Substitutions in an antibody Fv against a PepSY domain-containing protein

An arginine stands out from a helix of small, mostly nonpolar residues in the target, a PepSY domain-containing protein from Betaproteobacteria. Nothing here has been assayed: the structures and all effects on binding are a model's predictions.

Target sequence: MNVFAKLLCATLLVASNLAWANLTRDDAAAVAQRASGGRVLSVEKSESSSQPVWRVKVVTAAGEVRVIQVDVATGQVR

Starting Fv: VH: QVQLQESGPGLVKPSQTLSLTCSFSGFSFSSRLYRVGWIRQPSGKGLEWLAHINSRGGTYYNPSLKSRLTISKDTSKNQVSLKITSVTAADTAVYFCARIYIGFNEFDSWGQGTLVTVSS VL: DIQMTQSTSSLSASVGDRVTITCRASQSISDYLNWYQQKPGKAVKLLIYWASLLGSGVPSRFSGSGSGTDYTLTISSLQQEDFATYFCQQGYSSTLTFGQGTKLEIK

Computed backbone of the complex, before any changes:
Amino acid sequence: MNVFAKLLCATLLVASNLAWANLTRDDAAAVAQRASGGRVLSVEKSESSSQPVWRVKVVTAAGEVRVIQVDVATGQVR
Amino acid sequence: QVQLQESGPGLVKPSQTLSLTCSFSGFSFSSRLYRVGWIRQPSGKGLEWLAHINSRGGTYYNPSLKSRLTISKDTSKNQVSLKITSVTAADTAVYFCARIYIGFNEFDSWGQGTLVTVSS
Amino acid sequence: DIQMTQSTSSLSASVGDRVTITCRASQSISDYLNWYQQKPGKAVKLLIYWASLLGSGVPSRFSGSGSGTDYTLTISSLQQEDFATYFCQQGYSSTLTFGQGTKLEIK
């Protein structure tokens, strides 16, 4: 396998891994905004090793502050 | 403004492969927030989820049908396609394309559906 | 798979009635419960998501409630346009499943 073929294989492997990339901070903010109907105040990532989440603080139209947890891998709200 | 439209053969013979195409507009499929999927409904019966695909090409299949299903996308055309192999009369149904939002896996926008009849 | 059961397949009611439609999951789904309305010849509409949140443009006479395995769709004052089939769907699992539907008919 020549150097060009090795680079091509590495490129395909990286592209394949990107199909499973975690949700970004901005993705989590969008999910939480839809779930709450509110405005996003902050986004912080949980350091839990078993089930990492984005912790999104939102303020509702009524002025309540709520925390919405968004799964880092799936984007599901907990 | 979100629109999804199904395209299919109308009539398919038993044992053939059923191919469906969903063309959509009003949203970008490059967003990780949306998935596009297929649901079917036999006449007088309930809704059955078949498959969906995310913006990065990850696929999800109904386990009872997985061996016969292939979902794919063409991002440049805003299209998602479904193939069902080895069809029988049990595959006769209205086929819907729908957009899924990842938060709660809700189907938040649906096409009108296309009837596919499997008959000799 | 998570089985979704709508125990009533058909329900008769009059305009102005308060109507409830129930849905049960075979295991807890943590409020990942969505409701849909289907009319003949029309696209299916999302009514309720996350057990209780109204979909876009959905009238306030629709509400959702429940938790765990037991969920309810309520129409507080039935209108002529509400005669349709209603489906619940769980979004908790990667394998998405629907209830069999409840048809709401004019009495």

Numbering is sequential along each chain. Binder residues are marked VH or VL, and unmarked residues belong to the target. The arginine, Arg34, initially forms salt bridges with VH Glu106 and VH Asp108 of CDR-H3, a loop that also reaches the target's C-terminal tail.

The first variant makes VH I102V in CDR-H3, where the isoleucine rests against Leu23, Val31 and Gly75. The modelled interface improves, and this becomes the parent sequence. Valine keeps only Gly75, while VH Arg35 gains a hydrogen bond to the Thr74 backbone and VL Trp50 leaves Val77. A shorter side chain may let the loop settle more comfortably.

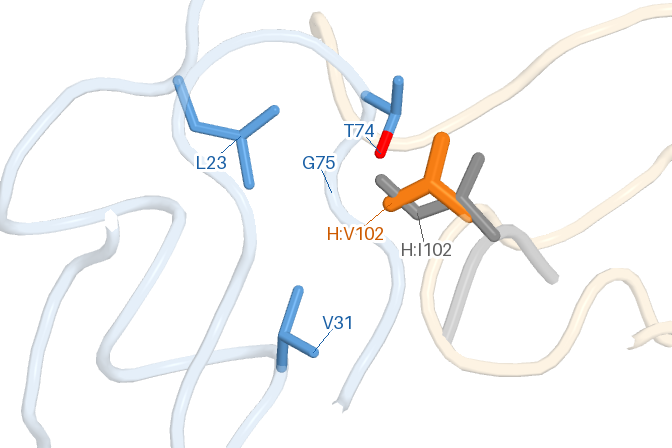
VH I102V beside Leu23, Val31 and Gly75, with the old side chain gray, the new one orange and target residues blue. Dashes in these pictures mark polar contacts in a single prediction; the text counts only contacts that most of the models share.

VH V102T gives a hydroxyl to the side chain touching Gly75. The substitution is predicted to be harmful, and no reliable pose emerges. Threonine nearly matches valine in shape, so polarity is the likely difficulty.

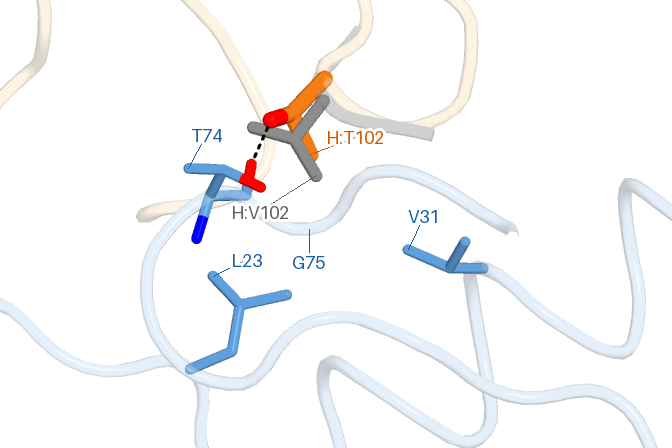
VH V102T with Leu23, Val31, Thr74 and Gly75.

VH G103Y replaces a CDR-H3 glycine whose backbone hydrogen-bonds to that of Val77. The modelled interface deteriorates sharply. The Fv cannot be placed with confidence, perhaps because such close backbones leave no room for a ring.

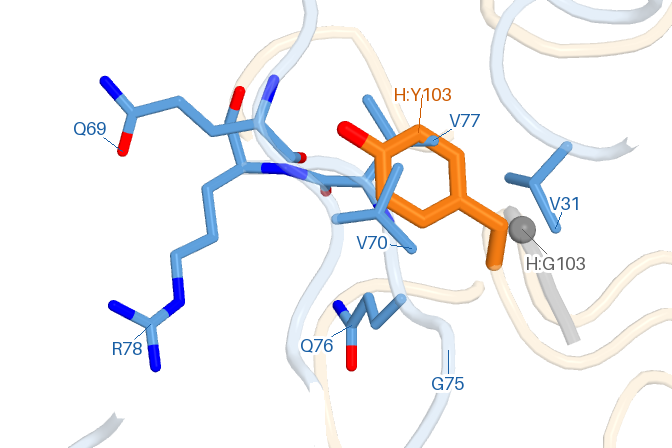
VH G103Y laid onto the parent pose, near Val31, Val70 and Val77.

VH Y101F comes paired with VL L53R. The CDR-H3 tyrosine lies against Val31 and Arg34, and the CDR-L2 leucine against Ala35. Together they are predicted to be helpful, and both enter the parent sequence. Phenylalanine keeps the same partners, the new arginine hydrogen-bonds to the Ser36 backbone, VH Leu33 gains Ala30, and VL Trp50 regains Val77. Arginine may suit free carbonyls at the helix end, but neither substitution can be credited alone.

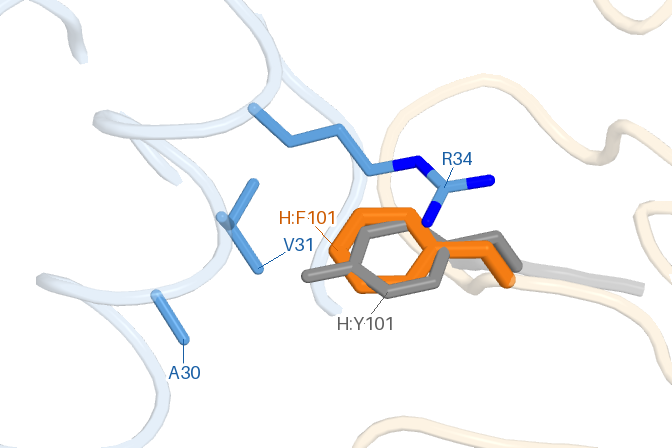
VH Y101F with Ala30, Val31 and Arg34.

At the same positions, VH F101Y restores the hydroxyl near Val31 and Arg34, while VL R53F replaces the arginine bonded to Ser36. A large deterioration of the modelled interface follows. Tyrosine retains the ring's contacts, and VL Phe53 lies on Ala35 and Ser36 without a hydrogen bond. Packing on Ala30 and Trp20 is lost elsewhere. Both the missing bond and the added hydroxyl may contribute.

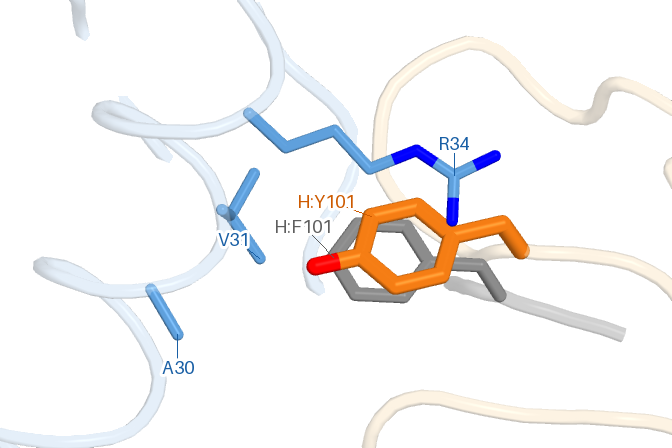
VH F101Y with Ala30, Val31 and Arg34.

Combining VH G103Y with VL R53Q alters the residues bonded to the backbones of Val77 and Ser36, respectively. This is predicted to be very harmful. There is no dependable pose, as with VH G103Y alone, so little can be learned about the glutamine.

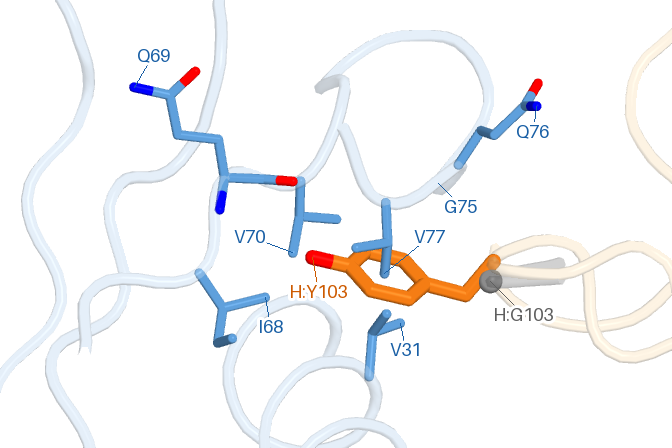
VH G103Y overlaid on the parent pose, near Ile68, Val70 and Val77.

Another variant joins VH G103Y, at the Val77 backbone contact, to VL Y49L, at a framework tyrosine that touches Arg34 and bonds to its backbone. The modelled interface deteriorates severely, and the pose is uncertain. Replacing the glycine could account for this, leaving the leucine's effect unknown.

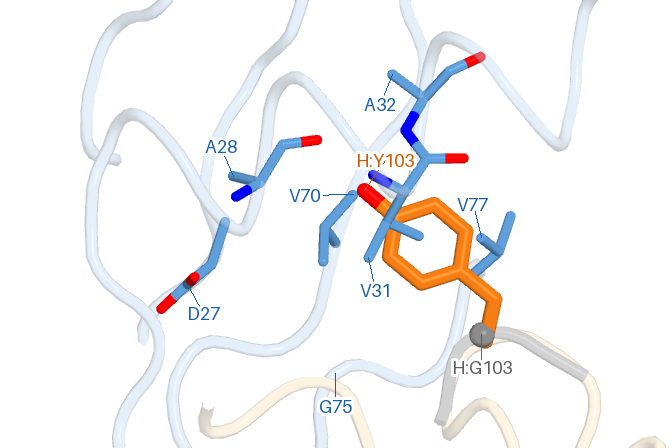
VH G103Y superposed on the parent pose, near Ala28, Val31 and Val77.

VH N54S and VH V102A shorten two side chains. The CDR-H2 asparagine bonds to the Ala19 backbone and touches Ala21, while the valine meets Gly75. The pair is predicted to be strongly harmful. Serine makes no lasting contact and alanine only grazes Thr74, Gly75 and Gln76, although VH Phe104 gains Arg34. Both replacements may be too short.

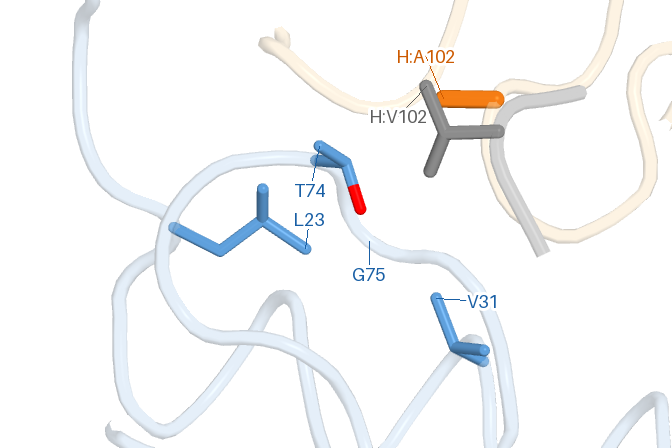
VH V102A with Leu23, Val31, Thr74 and Gly75.

VH V102L lengthens the side chain at Gly75. The modelled interface deteriorates. Leucine adds Leu23, and some packing appears elsewhere, but the hydrogen bonds from VH Arg35 to Thr74 and from VH Gly103 to Val77 disappear. Extra bulk probably displaces the loop from the tail, consistent with valine's advantage over isoleucine.

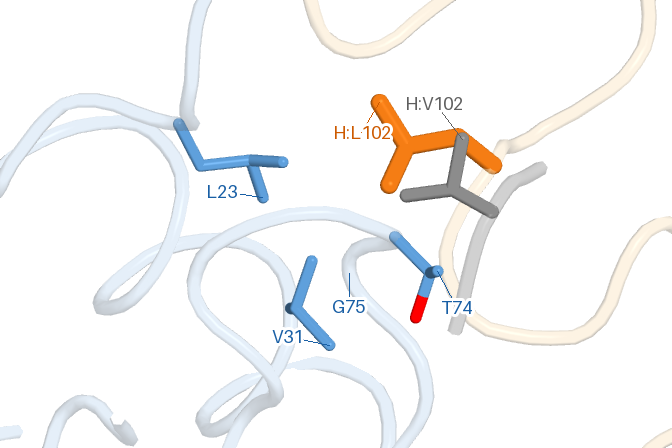
VH V102L with Leu23, Val31, Thr74 and Gly75.

VL Y49E puts an acid in place of the tyrosine that leans on Arg34 and bonds to its backbone. It is predicted to be helpful and joins the parent sequence. Glutamate only brushes Arg34. Elsewhere, VH Arg32 gains Leu23, Asp27 and a bond to the Ala21 backbone, while contacts with Thr74, Trp20 and Ala35 are lost. Negative charge may ease repulsion between Arg34 and nearby VH Arg99, though the contacts do not clearly explain the gain.

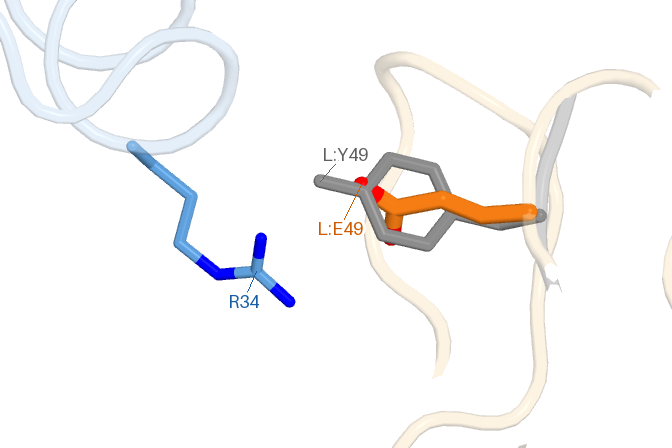
VL Y49E beside Arg34, with the old binder laid onto the new pose.

In CDR-H1, VH R32K exchanges the arginine contacting Ala21, Leu23 and Asp27. The modelled interface scarcely changes in quality, and the parent sequence stays. Lysine keeps the packing and forms a salt bridge with Asp27, while VH Arg56 takes over bonding to Ala21. These trades apparently balance.

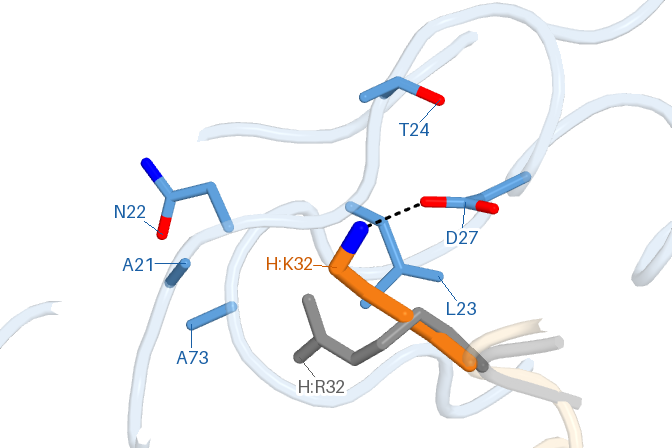
VH R32K with Ala21, Leu23 and Asp27.

VL Y92D replaces a CDR-L3 tyrosine that skims Gln76. It is predicted to be harmless but is not carried forward. Aspartate is equally peripheral, and VH Asn105 picks up Gln76, suggesting that little depends on this side chain.

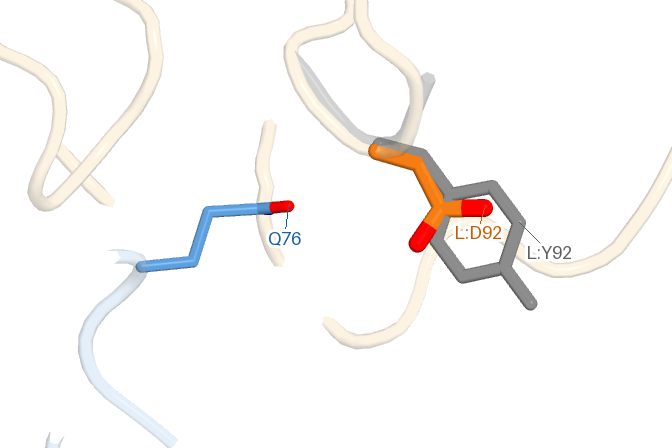
VL Y92D beside Gln76.

VH Y60S and VH F101Q remove two rings, the first against Trp20 and the second across Val31, Arg34 and Ala35. The modelled interface deteriorates greatly. Serine has no stable partner, glutamine retains only Arg34, and CDR-H1 loses its hold on Ala21, Leu23 and Val31. Reduced nonpolar packing is the likely cause, with each substitution's share unresolved.

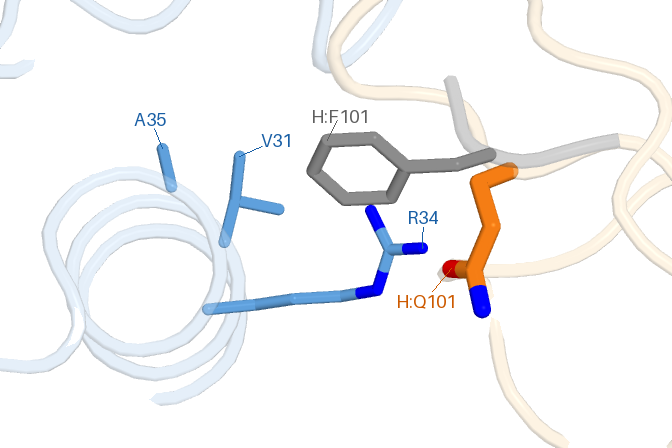
VH F101Q with Val31, Arg34 and Ala35.

VH F101Y, now alone, modifies the ring spanning Val31, Arg34 and Ala35. The hydroxyl is predicted to be harmful. Tyrosine bonds to the Val31 and Ala35 backbones but no longer packs against Ala35, and VH Arg32 trades its Ala21 bond for an Asp27 salt bridge. The new bonds may not repay the cost of stripping water from a polar group.

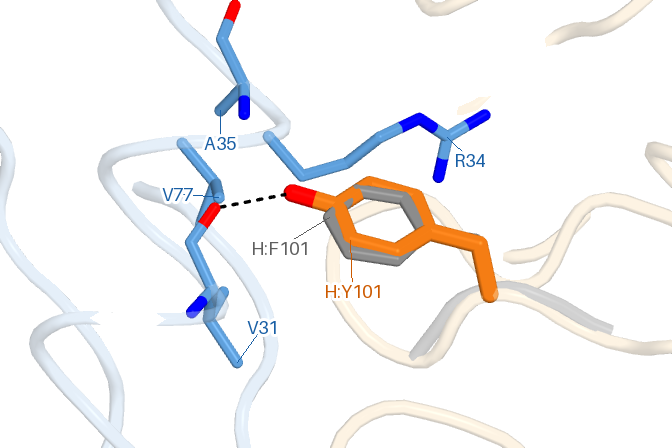
VH F101Y with Val31, Arg34, Ala35 and Val77.

VH N54F substitutes a ring for the amide bonded to the Ala19 backbone. Here the modelled interface deteriorates. Phenylalanine hardly reaches Ala21, VH Arg56 leaves Ala19, and VH Arg32 loses its Ala21 bond. The position seems to need hydrogen bonding at asparagine's reach.

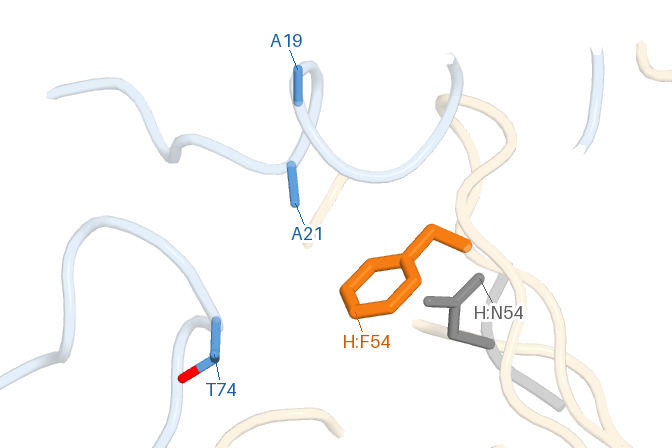
VH N54F with Ala19, Ala21 and Thr74.

VH R32K, at the contact with Ala21, Leu23 and Asp27, is combined with VH F104L, at the CDR-H3 ring touching Ala35 and Val77. The combination is predicted to be harmless, and the parent sequence is retained. Lysine again pairs with Asp27, VH Arg56 bonds to Ala21, and leucine keeps only Val77. Since VH R32K alone is neutral, the ring appears dispensable.

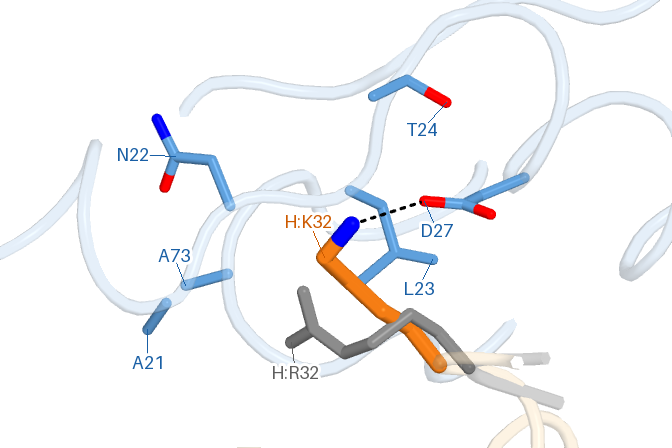
VH R32K with Ala21, Asn22, Leu23 and Asp27.

The best design carries VH Y101F, VH I102V, VL Y49E and VL L53R. Its modelled interface is greatly improved over the start and is predicted with moderate confidence.

Final Fv: VH: QVQLQESGPGLVKPSQTLSLTCSFSGFSFSSRLYRVGWIRQPSGKGLEWLAHINSRGGTYYNPSLKSRLTISKDTSKNQVSLKITSVTAADTAVYFCARIFVGFNEFDSWGQGTLVTVSS VL: DIQMTQSTSSLSASVGDRVTITCRASQSISDYLNWYQQKPGKAVKLLIEWASRLGSGVPSRFSGSGSGTDYTLTISSLQQEDFATYFCQQGYSSTLTFGQGTKLEIK

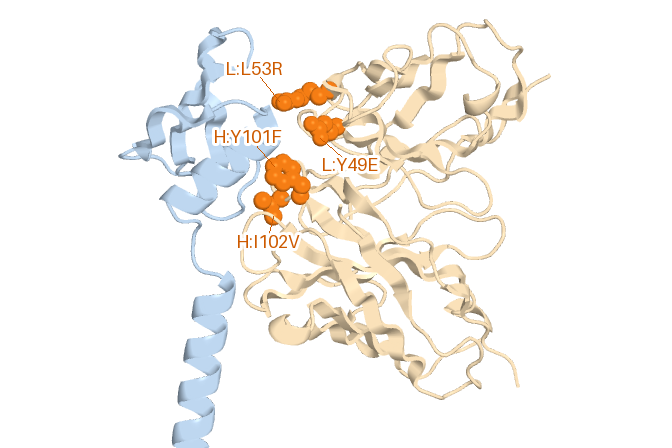
The final complex, with the target pale blue, the binder pale orange and side chains that differ from the start as orange spheres.

The predictions favor a CDR-H3 fitted closely to the target's helix and tail. That means a nonpolar ring at VH 101 over Val31, Arg34 and Ala35, a compact valine at VH 102 against Gly75, and glycine at VH 103 for backbone pairing with Val77. Phenylalanine or leucine serves at VH 104.

Around Arg34 they favor acids, with VL Glu49 near the salt bridges from VH Glu106 and VH Asp108, although those two positions are untested. Hydrogen bonds to the target backbone come from VH Asn54, at Ala19, and VL Arg53, at Ala35 in the final model. Support for that arginine, and for VH Tyr60 on Trp20, comes only from paired substitutions. VH 32 accepts arginine or lysine, and VL 92 tolerates aspartate. The changes to avoid, by these predictions, are bulk at VH 103, a larger or polar side chain at VH 102, a polar group at VH 101 and loss of the amide at VH 54.